# A minibinder for a Helicobacter MPN domain-containing protein

A loop tyrosine, closely preceded in sequence by three phenylalanines, marks the site this minibinder covers on an MPN domain-containing protein from Helicobacter. Every structure and binding effect described here comes from computation, not from experiment.

Target (possibly one domain of the protein): MQLLIPSPLWEQILAHAKSQAPKECCGYMLGRSEGESNILTHFYAMSNIHPQPKEHFSFSPAEQLKVLREFSHLQIIGIYHSHPHSKPIPSQEDRAFMFFETYSNLIISLQGGISFASYRKINQEVQSESVKIYNTL

Starting binder: MKFVPLRSLSDEEGVEVLEDLAERYKALPLFVMVAILKSMMRERGLNTDKLEAVIFKAGDDEEEVMKSLVRFFRENGYQDVFNEFEESILNL

In silico complex, binder last:
Amino acid sequence: MQLLIPSPLWEQILAHAKSQAPKECCGYMLGRSEGESNILTHFYAMSNIHPQPKEHFSFSPAEQLKVLREFSHLQIIGIYHSHPHSKPIPSQEDRAFMFFETYSNLIISLQGGISFASYRKINQEVQSESVKIYNTL
Amino acid sequence: MKFVPLRSLSDEEGVEVLEDLAERYKALPLFVMVAILKSMMRERGLNTDKLEAVIFKAGDDEEEVMKSLVRFFRENGYQDVFNEFEESILNL
């Protein structure tokens, strides 16, 4: 299992996370699945509409529907969100967003620098997956 | 365009409704359907803990997750949320 991220998209996701700190950022990841690999080709930065956004995130229904309308030609392969003040480890609430083994859940931490991890739900267990950031040049 | 109440449907018929919606969006992923339904509940101030628990218990079986969604919205009287979801997907 792995999540493959082109370096330019990684930098844009990082920029989104930094721009929203101290609030959590969130968004959809889009691309394709090949075997056990999820390949990011696009992402959609979502608004975090949670009433306590420093420690939580929530998507708006309207923005989710906008993703479906505007990116109907792409596969949604998972979500990302940030932890501005904690390690890239899923909370109990984050684990509730993890449904199926085919979907990646990327967590980006800004605590003490940049760190990240991605997770999938496999047989009712949350497990880490490999994250590979690669150059497209 | 007339929405059939979940109370009038068997579990299998409710699953067919979800499958038809998925095909309209070129195989809409089930996790996205759940994420949208959950966010529509939250927008109404409804607690999503029971939905999350039901889906977690259904595991990785897509048919069982779909049946669990149908049962959850039917049993809790959340037909208005399900109608909004159906209408939103049909208007994509």

That tyrosine is the target's Y103, and its neighbours are F97, F99 and F100. The site also includes a target helix carrying P61, Q64, L65 and L68. The 92-residue binder meets both regions mainly through its second helix. Every replacement is made in the binder, and each design is compared with the running best, initially the starting binder.

## Y25->L/F31->Y/I36->L/D60->V

Binder F31 rests against the target's Y28, I76, G78, F99, F100 and Y103, and I36 against its Q64. In the binder's loops, Y25 has no steady contact and D60 only grazes target F100, N123 and Q124. Predicted binding, given these replacements, drops sharply.

The new L25 reaches target L68, and L36 spans P61, Q64 and L65. Y31 trades target Y28, I76 and G78 for I79 and F97, while V60 remains peripheral. Several neighbours lose contacts, suggesting a shifted fit that cannot be traced to one replacement.

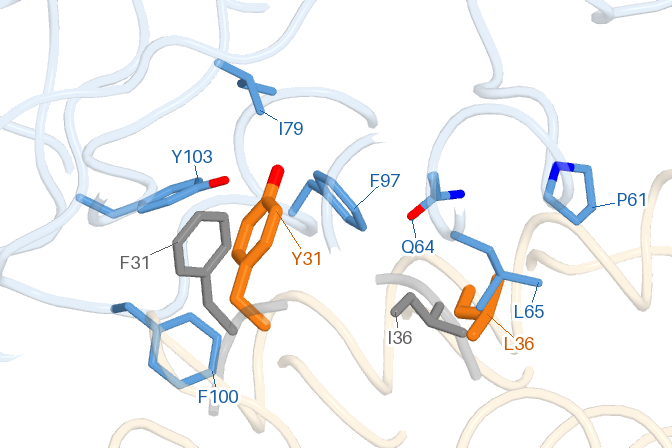
F31->Y/I36->L near target P61, Q64, L65, I79, F97, F100 and Y103, with old side chains gray, new ones orange and target residues blue. Each close-up shows one of several predicted models, with close polar atoms joined by dashes; the description keeps to bonds found in a majority of the models.

## L28->Y/L30->N/A35->E/F56->N

Binder L28 touches target L68, L30 touches F100, and A35 brushes Y28, Q64 and F97. Binder F56 lies against target K121 and Q124, with a backbone hydrogen bond to K121. Honestly, this mutant looks like a big step backward in the prediction.

N30 keeps target F100 and E35 meets F97, but the new tyrosine leaves L68 and N56 hardly reaches the target. Losing those two hydrophobic contacts may explain the result.

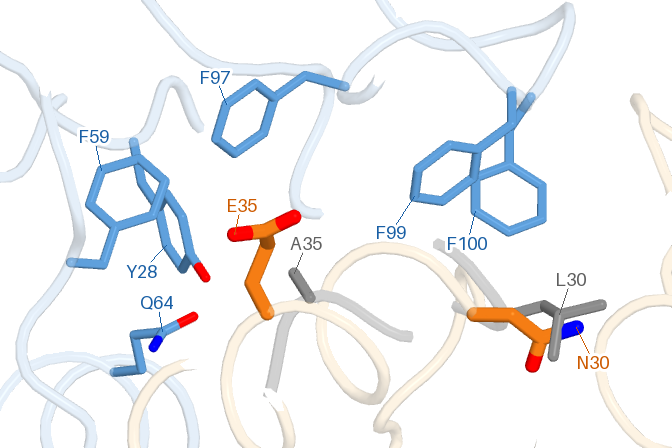
A35->E/L30->N near target Y28, Q64, F97, F99 and F100.

## F31->L

Binder F31, on helix 2, touches six target residues, four of them aromatic. If you make F31->L, predicted binding goes down steeply.

No reliable pose emerges. Leucine presumably gives up the ring's broad packing and offers nothing in return, so hydrophobicity alone seems insufficient here.

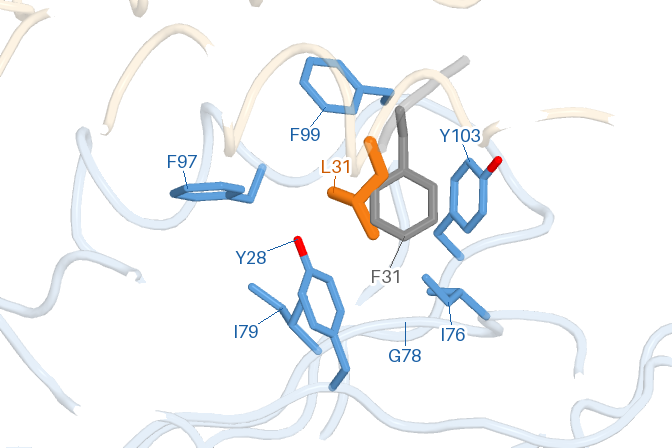
F31->L among target Y28, I76, F97, F99 and Y103.

## L28->I

Binder L28 sits in the loop before helix 2, against target L68. If the binder takes on L28->I, its predicted engagement with the target is roughly preserved.

Isoleucine keeps the contact, as might be expected of an aliphatic side chain of equal size. The replacement is not carried forward.

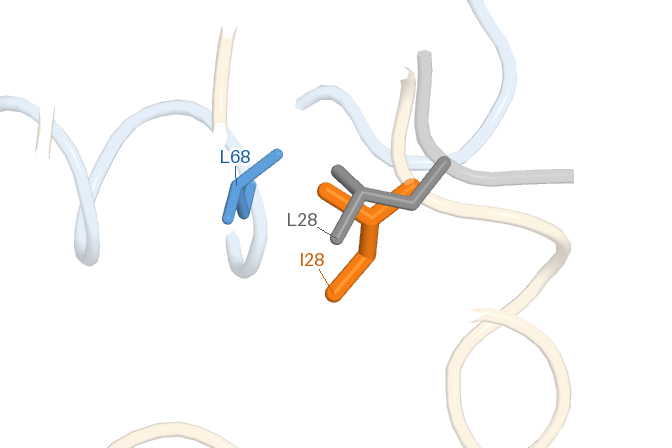
L28->I beside target L68.

## I36->P

Binder I36 lies within helix 2, against target Q64. Computed binding, given I36->P, falls a long way.

The complex cannot be placed with confidence. Proline lacks the backbone NH that a helix needs, and probably distorts the binder's main contact surface.

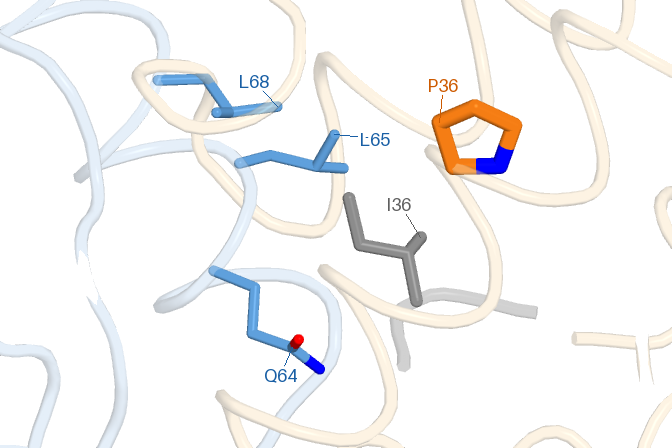
I36->P laid onto the earlier pose, near target Q64, L65 and L68.

## L30->K

Binder L30, early in helix 2, leans on target F100. The L30->K mutant looks like a wash for predicted binding.

Lysine still touches F100, plausibly through its methylene chain while the charge stays in solvent. Binder F56 gains target R95, but binder D60 comes near the like-charged target E101. The running best keeps leucine.

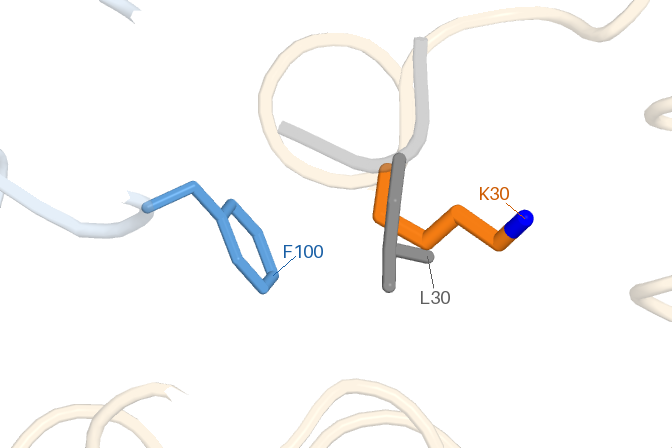
L30->K beside target F100.

## Y25->L/P29->V/V34->T/E43->Y

Binder Y25 has no stable partner, while P29 touches target Y103, V34 touches F99 and E43 touches P61. If you make these replacements, modelled binding goes down a great deal.

There is no dependable pose to inspect. A loosened loop or a hydroxyl against target F99 could contribute, but the causes cannot be separated.

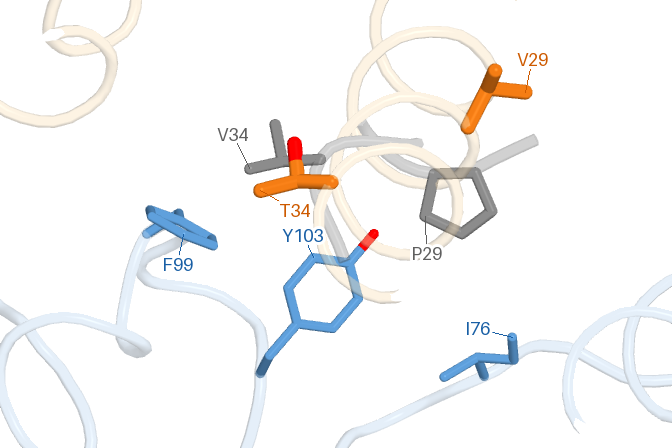
V34->T/P29->V near target I76, F99 and Y103.

## V32->A/S39->G/E43->S/E52->Y

Binder V32 contacts target L68 and I76, and E52 contacts A96. Binder S39 and E43 both meet target P61, and S39 hydrogen-bonds to Q64. If the binder takes on this set, its engagement will likely be severely impaired.

The docking becomes uncertain. Three helix 2 side chains shrink together, which probably costs packing as well as the serine's hydrogen bond.

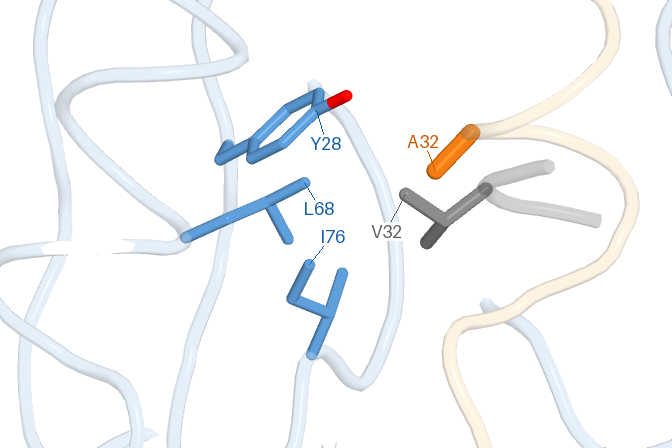
V32->A near target Y28, L68 and I76.

## L28->F/I36->V/S39->G/E43->Y

These binder positions all face the target helix: L28 at L68, I36 at Q64, S39 at P61 and Q64, and E43 at P61. Predicted binding, given the four replacements, drops heavily.

No convincing complex forms. Glycine again removes the serine hydroxyl and may weaken helix 2, though its share of the loss is unknown.

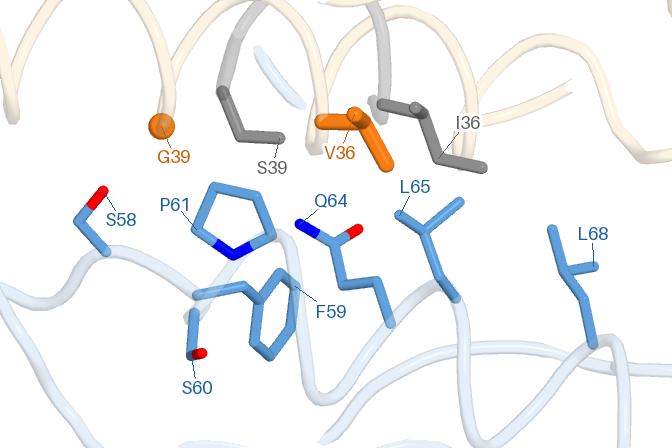
S39->G/I36->V near target F59, P61, Q64, L65 and L68.

## E43->Q/E52->F/D60->P/S88->M

Binder E43 touches target P61, E52 touches A96 and S88 touches L65, while D60 skims F100, N123 and Q124. In the model, this mutant looks like a major step backward.

Without a trustworthy pose, contacts offer no explanation. Proline may constrain the binder's loop, or the larger side chains may crowd the edges.

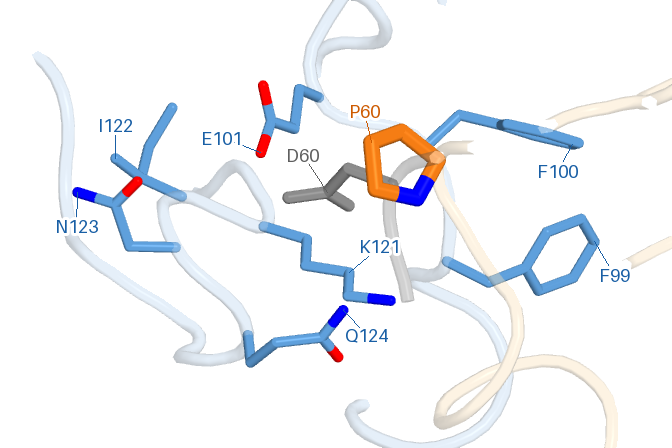
D60->P near target F100, E101, N123 and Q124.

## A35->M/S39->F/D60->P/L92->I

Binder A35 and D60 make only glancing contacts, S39 meets target P61 and Q64, and the terminal L92 covers target L65, L68 and R69. If you make these replacements, computed binding goes far down.

The binder finds no settled position. Methionine and phenylalanine one helical turn apart may overfill space that held two small residues.

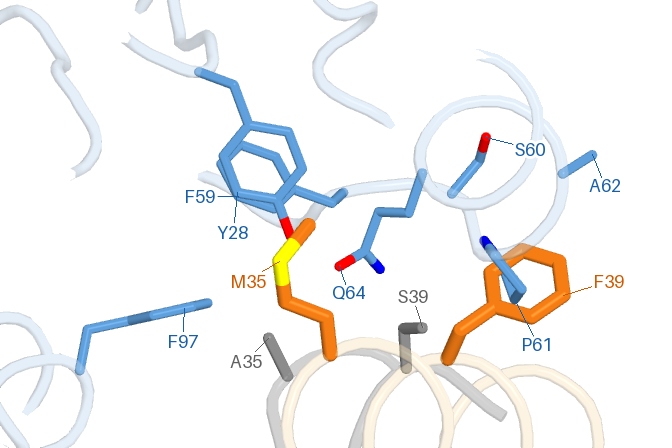
A35->M/S39->F laid onto the earlier pose, near target Y28, F59, P61, Q64 and F97.

## L28->F

Binder L28 has target L68 as its only packing partner. If the binder takes on L28->F, its engagement will likely be impaired.

Phenylalanine still touches L68, so the contacts do not explain the decline. Since isoleucine is tolerated, the spot may suit a compact aliphatic shape better than a ring.

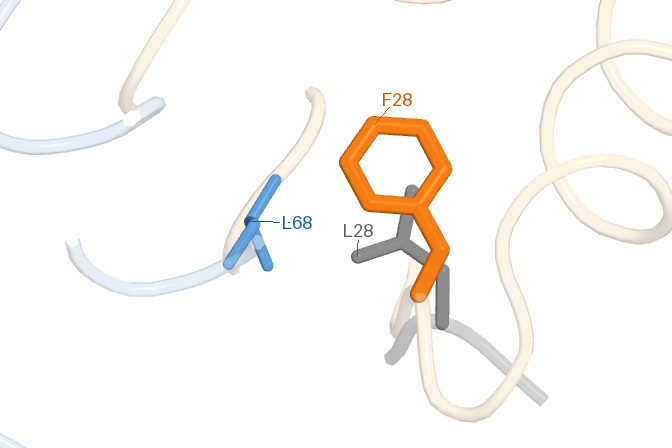
L28->F beside target L68.

## P29->A/F31->D/D60->G/E62->D

Binder P29 touches target Y103, and F31 occupies the aromatic patch. Binder E62 rests on target F100, which D60 just brushes. Modelled binding, given these replacements, drops sharply.

No pose is well supported. A short, charged aspartate among the target's rings is plausibly costly, and both altered loops may become more flexible.

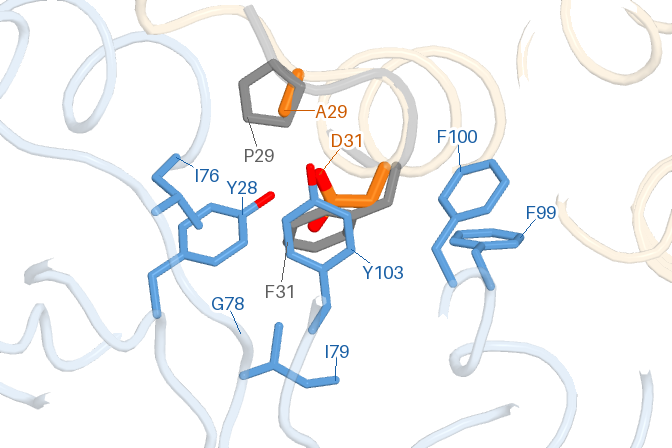
F31->D/P29->A laid onto the earlier pose, near target Y28, I76, F99, F100 and Y103.

## L28->I/E52->D/V65->I/S88->A

Binder L28 contacts target L68, E52 contacts A96, V65 contacts F100 and S88 contacts L65. Honestly, the mutant looks like a wash in the calculation.

Each new side chain keeps its partner, suggesting that these positions accept conservative changes. None is carried forward, and the starting binder remains the running best.

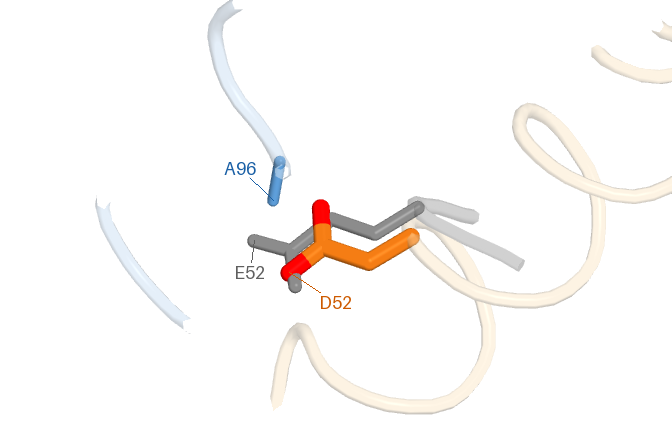
E52->D beside target A96.

## Y25->N/F31->Q/A35->E/F56->H

Binder Y25 lacks a steady contact, F31 sits in the aromatic patch, and A35 grazes target Y28, Q64 and F97. Binder F56 meets target K121 and Q124. If you make these replacements, predicted binding goes up, and all four enter the running best.

Q31 still lies against target F99, F100 and Y103, and now hydrogen-bonds to the backbone of F97. E35 hydrogen-bonds to target Y28 and Y103, and H56 to K121, while N25 has no steady partner. Binder S39 gains a bond to the target's F59 backbone, although R42 loses its bond to target S58 and P29 leaves Y103.

The aromatic patch evidently offers polar partners too: tyrosine hydroxyls and backbone groups. E35 made neither tyrosine bond in the earlier design that retained F31, so Q31 may give it access. No replacement is isolated, however, and the gain belongs to the set.

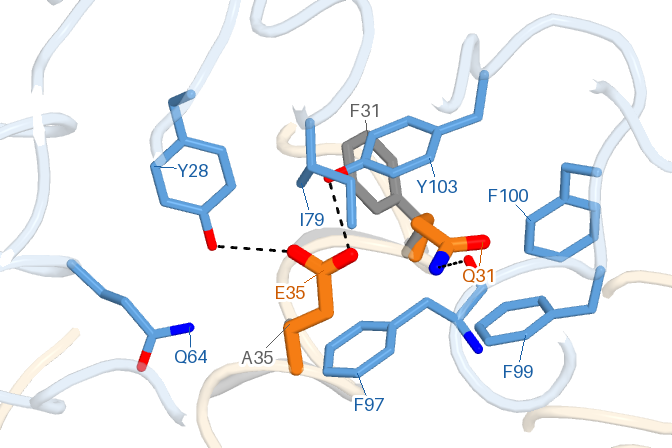
F31->Q/A35->E among target Y28, F97, F99, F100 and Y103.

## K26->R/Q31->F/H56->Q/E62->S

In the new running best, binder K26 brushes target S72 and H73, and E62 touches F100. Binder Q31 bonds to the target's F97 backbone, and H56 to K121. If the binder takes on this set, its engagement will likely be greatly impaired.

R26 gains a bond to the target's S72 backbone, but Q56 swaps K121 for a backbone bond to Q124, and S62 loses contact. With F31 back among the rings, binder E35 loses both tyrosine bonds. This supports the inference that positions 31 and 35 work together.

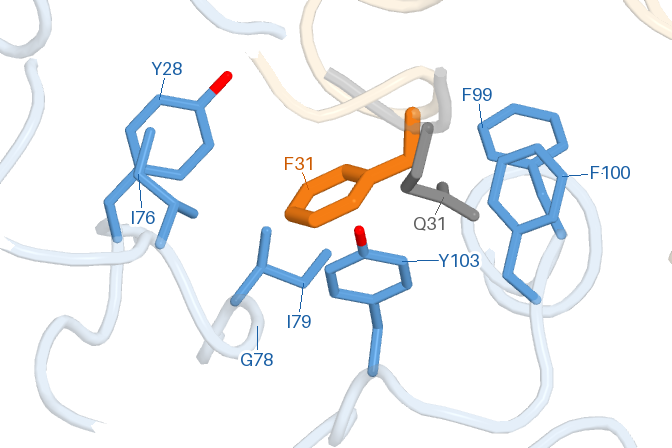
Q31->F among target Y28, I76, F99, F100 and Y103.

## Q31->N/E35->D/E62->R/S88->N

Binder Q31 bonds to the target's F97 backbone, and E35 to Y28 and Y103. Binder E62 touches target F100, and S88 touches L65. Predicted binding, given these replacements, drops.

N31 and D35 retain some packing but lose those hydrogen bonds, probably because each is one methylene shorter. R62 also leaves target F100, while N88 stays on L65.

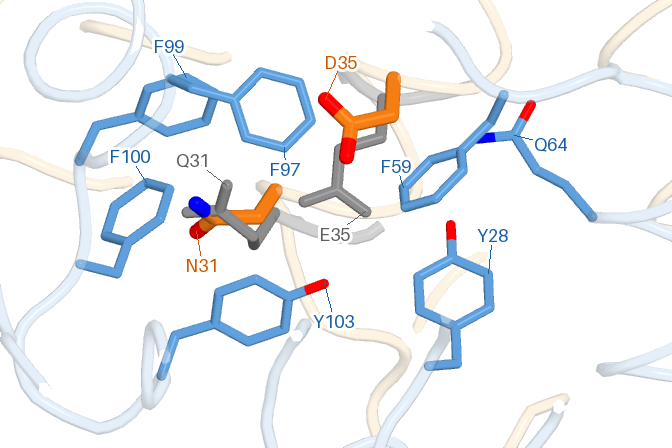
E35->D/Q31->N near target Y28, F97, F99, F100 and Y103.

## M40->R

Binder M40, on helix 2, lies against target P61. The M40->R mutant looks like a large step backward for computed binding.

The model yields no credible pose. Arginine likely puts a bulky charge where the target's nonpolar proline ring suits methionine.

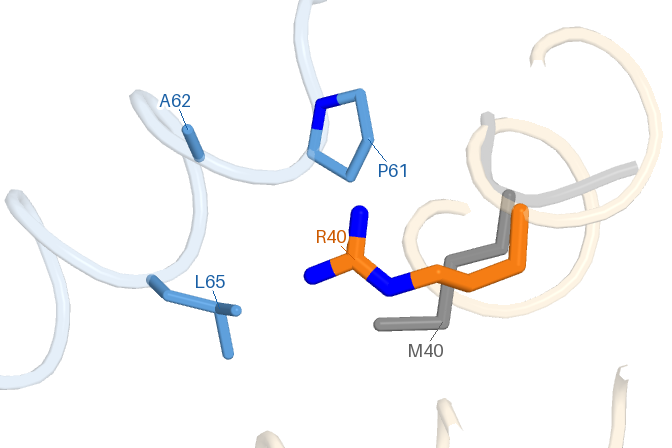
M40->R laid onto the earlier pose, near target P61, A62 and L65.

## K38->A

Binder K38, on helix 2, now only grazes target A96 and F97. If you make K38->A, predicted binding goes up, and the replacement joins the running best.

Alanine packs against target F97. Farther away, binder N25 bonds to the target's L68 backbone and K26 pairs backbones with S72, while binder E35 leaves F97 and E62 leaves F100. Removing a long, charged side chain may let the helix settle more closely.

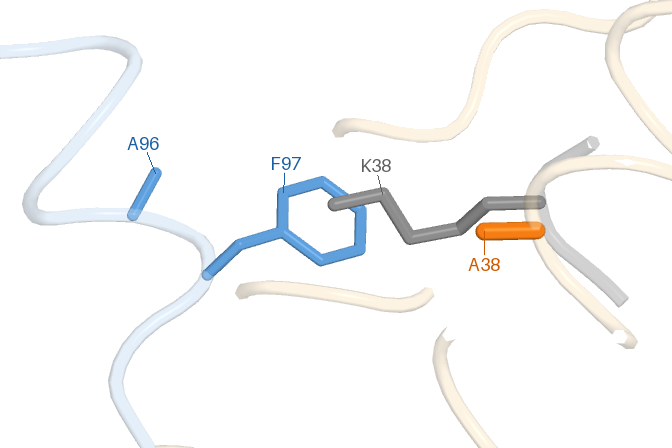
K38->A beside target A96 and F97.

## The resulting binder

The best design carries Y25->N/F31->Q/A35->E/K38->A/F56->H. Its modelled interface is confident, and its predicted binding is far better than the starting binder's.

Final binder: MKFVPLRSLSDEEGVEVLEDLAERNKALPLQVMVEILASMMRERGLNTDKLEAVIHKAGDDEEEVMKSLVRFFRENGYQDVFNEFEESILNL

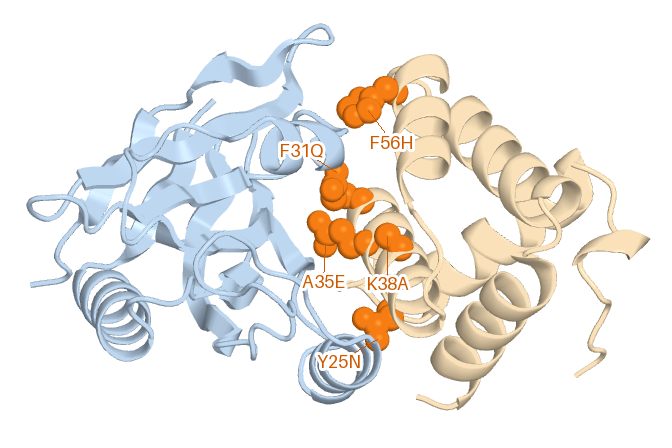
The whole final complex, with the target pale blue, the binder pale orange and side chains that differ from the start as orange spheres.

## What the target wants from a binder

The predictions favor an intact helix 2 with glutamine at binder position 31 and glutamate at 35. Together these reach the target's F97 and F99 backbone and its Y28 and Y103 side chains. Alanine is favored over lysine at 38, against target F97. Histidine at 56, bonded to target K121, and asparagine at 25, bonded to the L68 backbone, belong to the favored set, though neither is tested alone.

Along the target helix, the predictions favor leucine or isoleucine at binder position 28 and methionine at 40, with I36 and the small, hydrogen-bonding S39 retained. Binder positions 30, 52, 65 and 88 tolerate some variation.

The clearest things to avoid are leucine at 31, proline at 36, arginine at 40 and phenylalanine at 28, each predicted to weaken binding by itself. Shortening the polar pair at 31 and 35, or putting glycine or a bulky ring at 39, also looks unfavorable, although that evidence comes only from combined replacements.